# Fitting a nanobody to a Flavobacterium DUF6817 protein

A glutamate on a helix, with an aspartate and several hydrophobic side chains for neighbours, marked the site studied here. The target was a DUF6817 domain-containing protein from an unclassified Flavobacterium, and the binder was a nanobody. All structures and shifts in binding came from computation, not from measurement.

Target sequence: MIDQKYITLLDTLKFKNSFHSSRNLLTHLKGTYTVLSDWGNPQEICLAGLFHSVYGTSSFKKKSINLDKRVMVQDIIGVDSEELVYLFCVTNRKFLQQIDNENIELYNRITDENVKISNEILKSLIEIEAANLIEQFPHLFFGKKRALKYIDRISQEAKNHLSNPAQKELKKIVDQYRNKRLFF

Starting nanobody: QVQLVESGGGLVQAGGSLRLSCTASGRTSIIFKMAWFRQAPGKERDRVSAIGLSLGVTWYHDSVKGRFTISRDNAKNTVYLQMNSLKPEDTAVYYCAALRKGGTGKKDEYDYWGQGTQVTVSS

The predicted pose of the binder on its target:
Amino acid sequence: MIDQKYITLLDTLKFKNSFHSSRNLLTHLKGTYTVLSDWGNPQEICLAGLFHSVYGTSSFKKKSINLDKRVMVQDIIGVDSEELVYLFCVTNRKFLQQIDNENIELYNRITDENVKISNEILKSLIEIEAANLIEQFPHLFFGKKRALKYIDRISQEAKNHLSNPAQKELKKIVDQYRNKRLFF
Amino acid sequence: QVQLVESGGGLVQAGGSLRLSCTASGRTSIIFKMAWFRQAPGKERDRVSAIGLSLGVTWYHDSVKGRFTISRDNAKNTVYLQMNSLKPEDTAVYYCAALRKGGTGKKDEYDYWGQGTQVTVSS
């Protein structure tokens, strides 16, 4: 169950009534939290999933990050969860390219700098990405074939970085949709 | 309302090592990132390395990657800069700086600054 203070914050940030691909954005964010929670992740990671797009995403090309939002989010979900959200929103999502690197770096498009993260942070970001994809995948109108291809890649390349429940669910989705021969 | 005190500077031979420390006091709960800057005579102040106090995310200037390591001890409100394989061009006054919550991490956003500690690397 998601504490109302988090839903109130998302409403304040104007994420309650935004629509994308015939789905309410808040529904997607709550679903991402629920997927992460069902996989047994700690609250800090689940909250990062709930807020994972509040600053925009790596595919978002506009400079629309509201820096004032960071203080508000940090105060409500905590600085640890907020820093995961920030990394997820502002870095390129080339997480798989970092697997097995001794020096794990992500490009931050706001500061125009590469930042170094731990393997534990990399695992958290991959888990959030997996939950984001799993939650949204059944509802995609376009790009399902591309999304499935990416889910398959994560399930194979990041199996030692994902939680066991996450790995099993990604594999199940790939097997299910490959056998159905869906049009993409 | 946040004071930063650097220590550990000094004179060292090329190829040597130094460890800088920066201890924060006062309202330390409002800071979430700390950094080391340096300024050589006649040059602009430049950021050397930074570390987040929550998740420990780090950044290094290309000129120091592989030689310098930034670390933290949150219990002591202290960050460290381990400087190895020092070169004469590392000679500068080194400053500790801190960034308040809500900042993006850009180098012009640092709110609090120490007095500086001299590092001199001889040939």
């Amino acid at each position: 169950m998601i504490d109302q203070k988090y839903i109130t914050l998302l409403d304040t940030l104007k994420f309650k009534n935004s629509f994308h691909s015939s789905r309410n954005l808040l529904t997607h964010l709550k679903g991402t939290y629920t997927v992460l929670s069902d996989w047994g992740n700690p609250q800090e990671i689940c909250l990062a999933g709930l807020f994972h797009s509040v600053y925009g995403t790596s595919s978002f090309k506009k400079k629309s990050i509201n820096l004032d939002k960071r203080v508000m989010v940090q105060d409500i979900i905590g600085v640890d969860s907020e820093e995961l959200v920030y990394l997820f929103c502002v870095t390129n999502r080339k997480f798989l390219q970092q697997i097995d690197n001794e020096n794990i770096e992500l490009y931050n498009r706001i500061t125009d700098e590469n930042v170094k993260i731990s393997n534990e942070i990399l695992k958290s970001l991959i888990e959030i990405e997996a939950a984001n994809l799993i939650e949204q995948f059944p509802h995609l109108f376009f790009g399902k074939k591309r999304a499935l291809k990416y889910i398959d890649r994560i399930s194979q390349e990041a199996k030692n970085h994902l939680s066991n429940p996450a790995q099993k669910e990604l594999k199940k989705i790939v097997d299910q949709y490959r056998n159905k021969r869906l049009f993409f | 309302q946040v004071q930063l005190v650097e220590s550990g500077g000094g004179l060292v031979q090329a190829g040597g090592s130094l460890r800088l420390s920066c201890t924060a006091s006062g309202r330390t709960s409002i800071i979430f990132k700390m950094a080391w800057f340096r300024q050589a005579p006649g040059k602009e102040r430049d950021r050397v390395s930074a570390i987040g106090l929550s998740l420990g995310v780090t950044w290094y200037h290309d000129s120091v990657k592989g030689r310098f390591t930034i670390s933290r001890d949150n219990a002591k409100n202290t960050v460290y800069l381990q400087m190895n394989s020092l070169k004469p061009e590392d000679t500068a006054v080194y400053y500790c700086a801190a960034l308040r919550k809500g900042g993006t991490g850009k180098k012009d956003e640092y709110d609090y600054w120490g007095q500086g500690t001299q590092v001199t690397v001889s040939s």

Numbering is sequential along each chain, and residues belong to the nanobody unless labelled as the target's.

At the start, Ser54 and Leu55 of CDR2 met that glutamate, target Glu83, while Val57, Thr58 and Trp59 lay along a target strand. CDR3 reached the helix bearing target Arg70 and Gln74. Each round mutated the working design, the best so far, and was compared with it.

## Round 1: p.Val57Ile + p.Thr104His + p.Gly105Ala

Predicted affinity fell sharply, and the starting design stayed. Val57 had rested against target Val115 and Ile117, while Thr104 in CDR3 had touched target Leu67 and Gly105 had grazed target Thr111. Each mutation added bulk, so crowding was plausible, but the variant could not be placed reliably enough to tell.

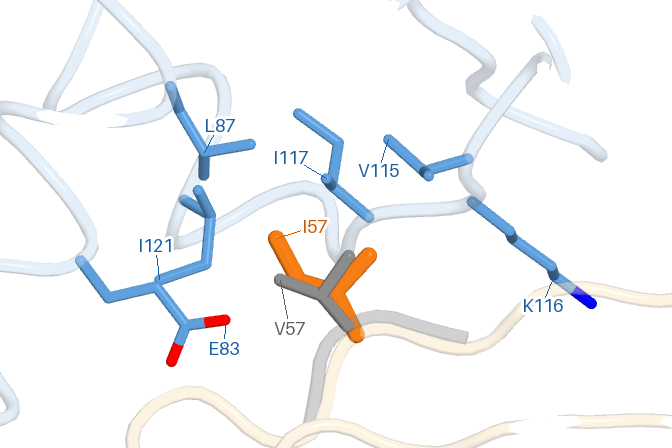
The p.Val57Ile mutation with target Val115 and Ile117, showing the old side chain in gray, the new one in orange and target residues in blue. Here and below, any dashes link polar atoms that lie close in one sampled model; the description keeps to bonds found in a majority of the models.

## Round 2: p.Phe32Tyr + p.Lys101Leu + p.Thr104Val

This variant ranked better and became the working design. In CDR1, Phe32 had only brushed target Arg70, whereas tyrosine, with its added hydroxyl, hydrogen-bonded to it. In CDR3, Leu101 still lay against target Gln74 but gave up lysine's salt bridge to target Asp75 and contact with target Val79.

Val104, with a methyl in place of threonine's hydroxyl, retained the contact with target Leu67 and a backbone hydrogen bond to target Tyr86, and also reached target Ile110. Either the new hydrogen bond or the hydrophobic packing might have outweighed the losses.

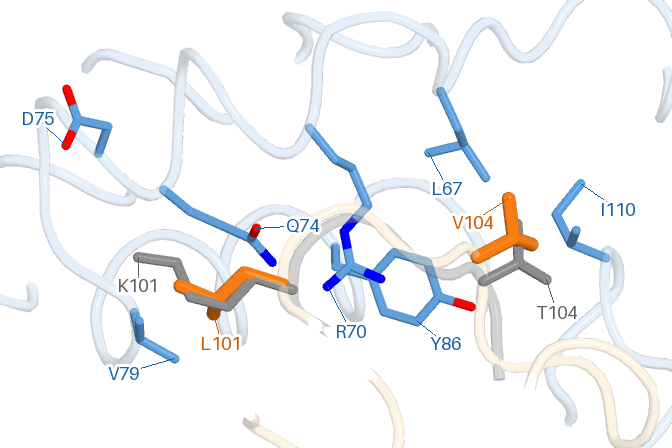
The p.Thr104Val and p.Lys101Leu mutations among target Leu67, Gln74, Asp75 and Ile110.

## Round 3: p.Val57Thr + p.Trp59Asn + p.Lys106Trp

The result was expected to be a much weaker binder and was discarded. No dependable complex emerged. Threonine would have brought a hydroxyl to the hydrophobic target Val115 and Ile117, while asparagine removed the broad ring covering target Glu113. In CDR3, a bulky tryptophan replaced the flexible lysine beside target Ile110. Any of these could have hurt.

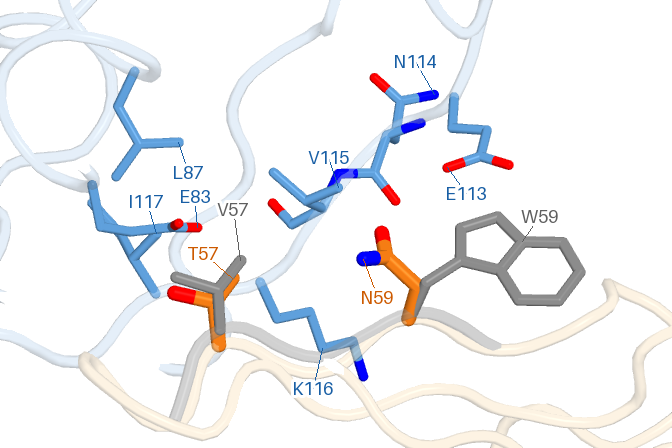
The p.Val57Thr and p.Trp59Asn mutations with target Glu113, Val115 and Ile117.

## Round 4: p.Ser54Arg + p.Trp59Lys + p.Leu101Ile

These mutations ranked far worse and were dropped. The nanobody adopted another orientation. Ser54 had hydrogen-bonded to target Asp80; Arg54 held a backbone bond there but formed a salt bridge with target Glu44. Position 59 left target Glu113 to pair with target Glu83, close to the like-charged target Arg70, and position 101 moved from target Gln74 to Gln43. The new salt bridges apparently did not compensate for the original fit.

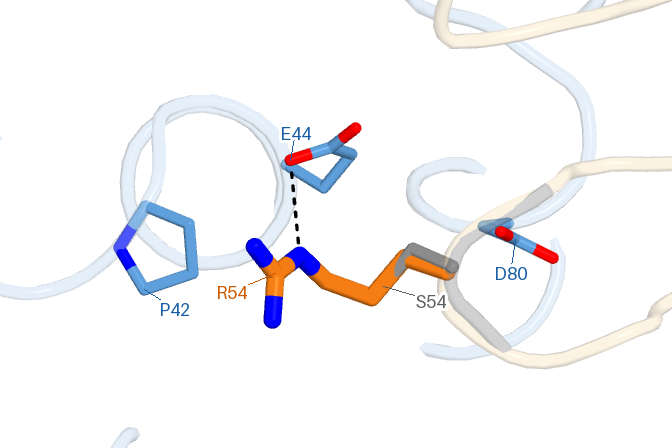
The p.Ser54Arg mutation with target Pro42, Glu44 and Asp80.

## Round 5: p.Gly52Thr + p.Ser54Ala + p.Arg100Leu

Predicted affinity rose, and all three mutations were carried forward. Gly52 in CDR2 had made no lasting contact, but threonine both leaned on target Glu83 and hydrogen-bonded to it, as suits a hydroxyl beside a carboxylate. Ala54 stayed against target Val79 and Asp80 without serine's hydrogen bonds. Position 100 in CDR3 had no steady partner before or after.

Elsewhere, Val104 lost its bond to target Tyr86, and Lys106 left target Ile110. Thr52 offered the most visible explanation for the gain, although it was not tested alone.

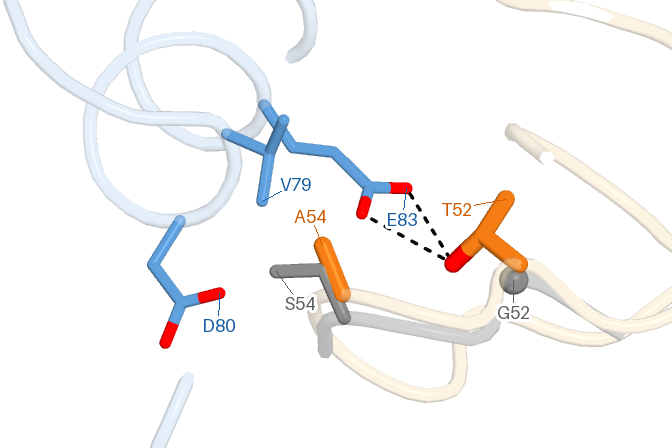
The p.Ser54Ala and p.Gly52Thr mutations beside target Val79, Asp80 and Glu83.

## Round 6: p.Tyr32Phe + p.Leu55Asp + p.Gly102Pro

This nanobody was predicted to bind much more weakly and was set aside. Its placement was uncertain. Leu55 had nestled among target Asp80, Glu83, Leu84 and Ile121, where aspartate would probably sacrifice hydrophobic packing and meet repulsion. Phenylalanine also removed the hydroxyl near target Arg70, and proline constrained CDR3 near target Val71 and Gln74.

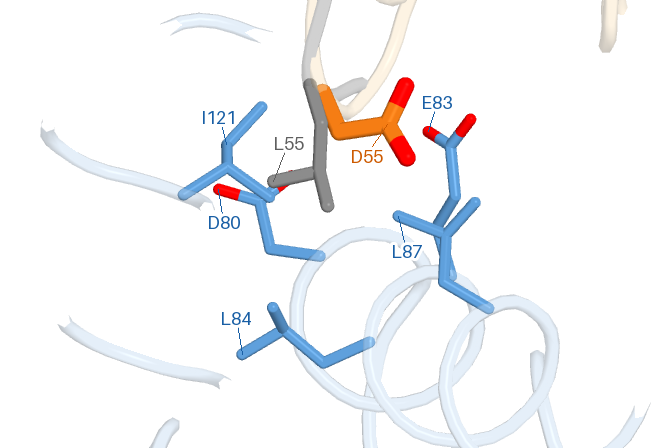
The p.Leu55Asp mutation with target Asp80, Glu83, Leu84 and Ile121.

## Round 7: p.Tyr32Phe + p.Thr52Gly + p.Ala54Ser

Restoring these starting residues lowered predicted affinity greatly, so the working design stood. No trustworthy binding mode was found. The mutations removed the side chains that hydrogen-bonded to target Arg70 and Glu83, and the returning serine seemed unable to make up for them.

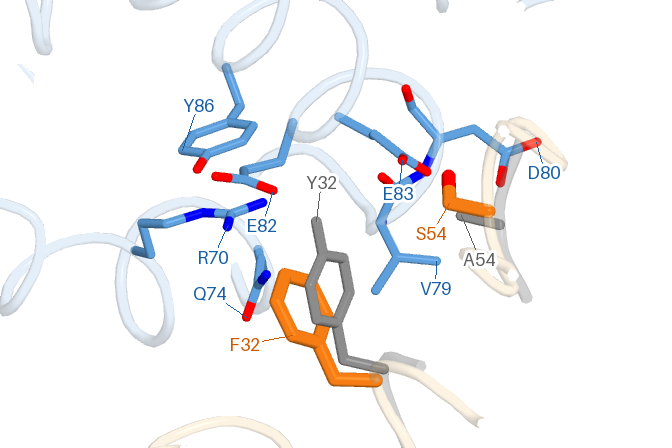
The p.Tyr32Phe and p.Ala54Ser mutations with target Arg70, Val79 and Asp80.

## Round 8: p.Leu53Ile + p.Val104Thr

The pair ranked about level with the working design and was not adopted. Neither leucine nor isoleucine at CDR2 position 53 engaged the target consistently. Val104 by then only skimmed target Thr111, so threonine, which made no lasting contact, probably had little to lose.

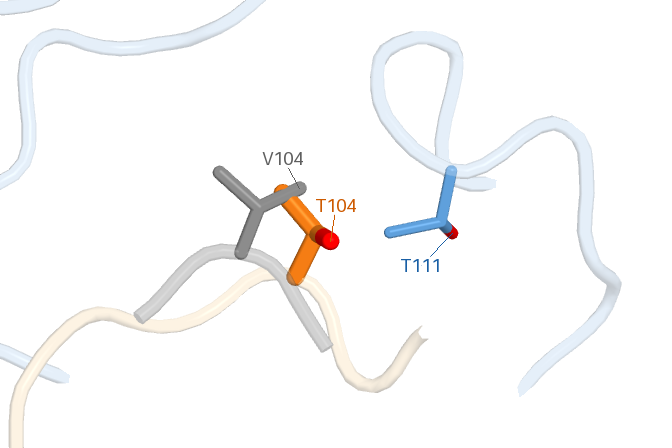
The p.Val104Thr mutation with target Thr111.

## Round 9: p.Leu55Tyr + p.Trp59Asn + p.Leu101Val

A far weaker binder was expected from this combination, and it was rejected. The nanobody moved to another surface: Tyr55 lay among target Ile134, Phe137, Pro138, Ile173 and Tyr177, Val101 met target Thr27 and Lys30, and Asn59 found no stable partner. Tyrosine may have been too large for leucine's original niche, and losing Trp59 may have loosened the hold on the target strand.

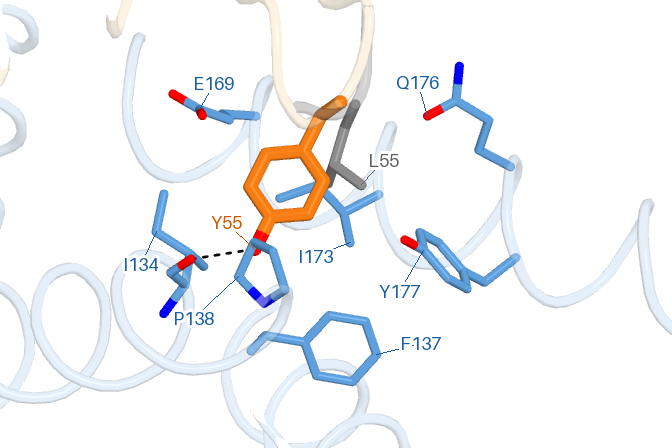
The p.Leu55Tyr mutation with target Ile134, Phe137 and Tyr177.

## Round 10: p.Thr52Gly + p.Ala54Ser + p.Leu101Pro

The variant ranked much worse and was not kept. Ser54 regained a hydrogen bond to target Asp80, but Gly52 no longer reached target Glu83, and Leu55 lost its backbone bond to that same glutamate. Pro101 merely grazed target Val71 and Gln74, so weaker packing by CDR3 could also have contributed.

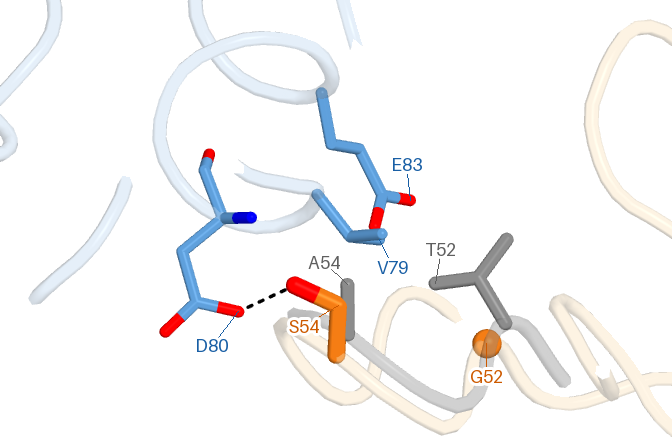
The p.Ala54Ser and p.Thr52Gly mutations with target Val79, Asp80 and Glu83.

## Round 11: p.Thr52Tyr + p.Leu55Tyr + p.Thr58Glu

Predicted affinity dropped steeply, leaving the working design unchanged. The nanobody relocated, with both tyrosines hydrogen-bonding to the backbone of target Ile134. Position 58 traded its backbone pairing with target Lys116 for a backbone bond to target Lys172. As in round 9, aromatic bulk in CDR2 may have fitted the original site poorly.

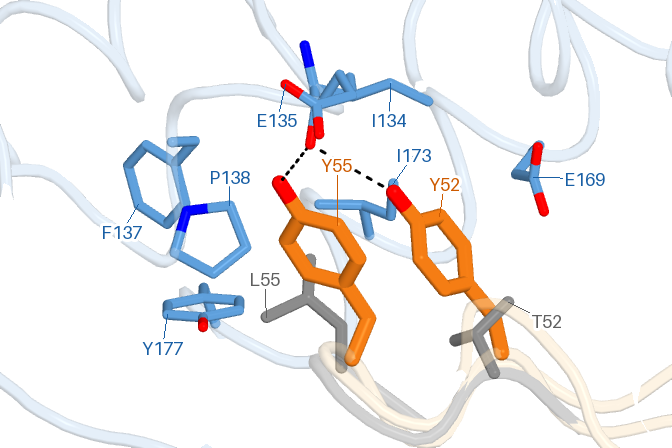
The p.Leu55Tyr and p.Thr52Tyr mutations with target Ile134, Phe137 and Glu169.

## Round 12: p.Leu55Lys + p.Gly103Asp

Binding was predicted to be far weaker, and neither mutation was retained. The complex could not be modelled with confidence. Lysine might seem a match for target Asp80 and Glu83, but it would also bring charge to the hydrophobic target Leu84 and Ile121. Likewise, any attraction between Asp103 and target Arg70 came at the cost of glycine's flexibility in CDR3.

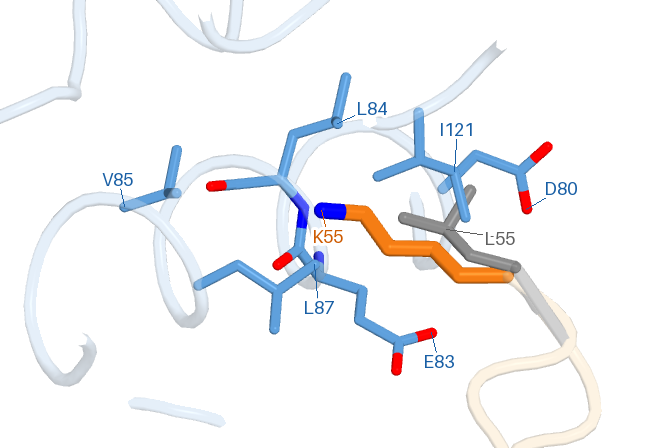
The p.Leu55Lys mutation with target Asp80, Glu83, Leu84 and Ile121.

## Round 13: p.Thr52Gly + p.Ala54Ser + p.Leu99Ile

This set ranked far worse and was abandoned. As in round 10, positions 52 and 55 lost their hydrogen bonds to target Glu83 while Ser54 bonded to target Asp80. New contacts of Tyr32 with target Glu83, Trp59 with target Val115 and Val104 with target Tyr86 did not rescue it. Since CDR3 position 99 made no steady contact either way, the result suggested that the Thr52 and Ala54 pair mattered.

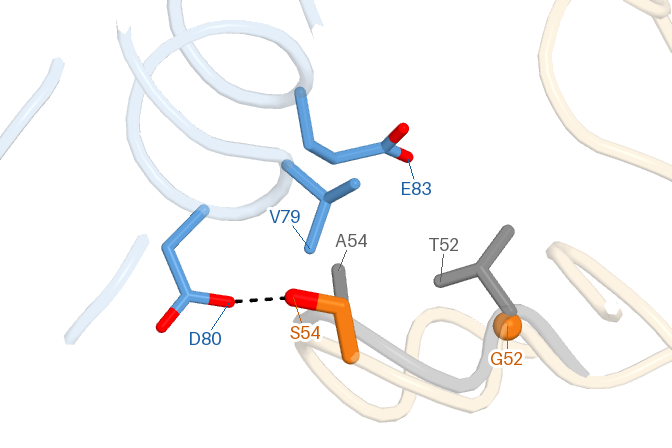
The p.Ala54Ser and p.Thr52Gly mutations near target Val79, Asp80 and Glu83.

## Round 14: p.Ala54Lys + p.Leu55Ser + p.Gly103Asn

A large fall in predicted affinity ruled this variant out. Without a reliable structure, the causes could only be inferred. Lysine may have crowded target Val79 and Asp80, serine was probably too small and polar to replace leucine against target Leu84 and Ile121, and asparagine may have altered the loop near target Arg70.

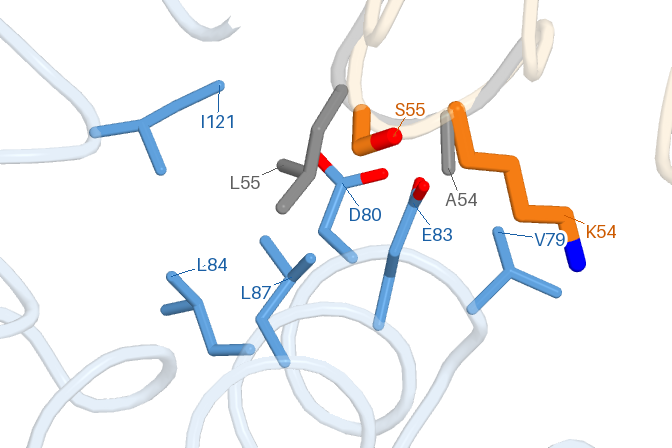
The p.Leu55Ser and p.Ala54Lys mutations with target Val79, Asp80, Leu84 and Ile121.

## Round 15: p.Ala54Tyr + p.Val57Tyr + p.Thr58Asp

The nanobody was expected to be a much weaker binder, and the working design remained. No convincing arrangement was found. Large rings replaced compact side chains facing target Val79, Val115 and Ile117, possibly causing clashes. Aspartate, a poor strand former, may also have disturbed the backbone pairing with target Lys116.

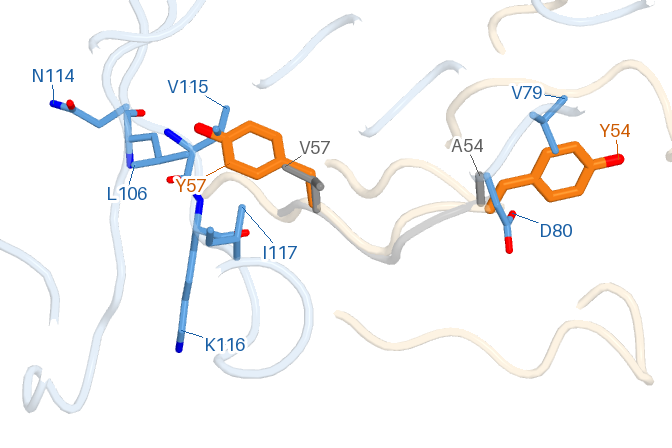
The p.Val57Tyr and p.Ala54Tyr mutations with target Val79, Asp80, Val115 and Ile117.

## Round 16: p.Leu53Ile + p.Asp111Gly

This variant was predicted to bind more tightly and became the working design. Neither position touched the target steadily before or after, so their own contacts did not explain the gain. Elsewhere, Lys33 formed a salt bridge with target Glu113, Leu101 reached target Val79, and Val104 recovered its backbone bond to target Tyr86. Removing a charged side chain from CDR3 may have let the loops settle differently, but neither mutation was tested alone.

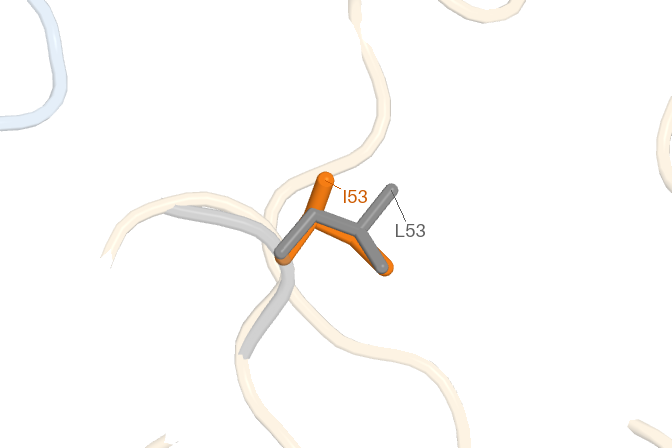
The p.Leu53Ile mutation, with no target residue near enough to draw.

## The final design

The round 16 design was the best overall, ranking far better than the start with a confidently predicted interface. It carried p.Phe32Tyr + p.Gly52Thr + p.Leu53Ile + p.Ser54Ala + p.Arg100Leu + p.Lys101Leu + p.Thr104Val + p.Asp111Gly.

Final nanobody: QVQLVESGGGLVQAGGSLRLSCTASGRTSIIYKMAWFRQAPGKERDRVSAITIALGVTWYHDSVKGRFTISRDNAKNTVYLQMNSLKPEDTAVYYCAALLLGGVGKKDEYGYWGQGTQVTVSS

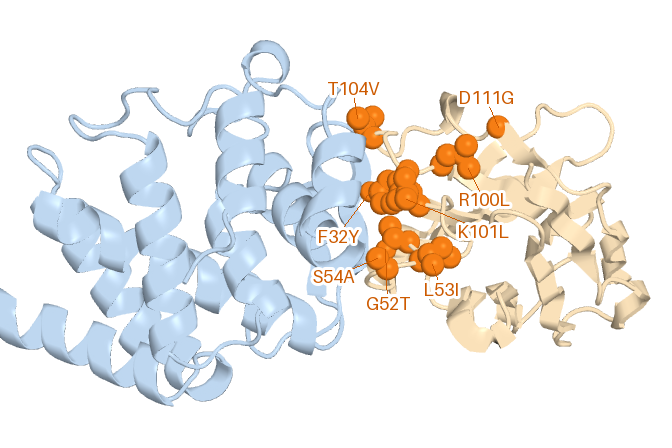
The whole final complex, with the target in pale blue, the nanobody in pale orange and side chains differing from the start as orange spheres.

## What this target wanted from a binder

The predictions favored a compact CDR2: a small hydrogen-bonding threonine at 52 for target Glu83, alanine at 54 against target Val79 and Asp80, and aliphatic Leu55 against target Leu84 and Ile121. Along the target strand, they favored Val57 on target Val115 and Ile117, Thr58 paired with the backbone of target Lys116, and aromatic Trp59 over target Glu113.

Around this core, the preferred design offered Tyr32's hydroxyl to target Arg70, and hydrophobic Leu101 and Val104 to target Val79, Leu67 and Ile110. Gly102 and Gly103 supplied backbone bonds, while Lys33 and the framework's Arg47 and Lys65 complemented target Glu113 and Glu105.

The predictions disfavored combinations that put bulky residues at 52, 54 or 57, put charged, polar or aromatic residues at 55, or replaced Trp59 or the glycines at 102 and 103. Because those mutations always came with others, their individual costs remained uncertain.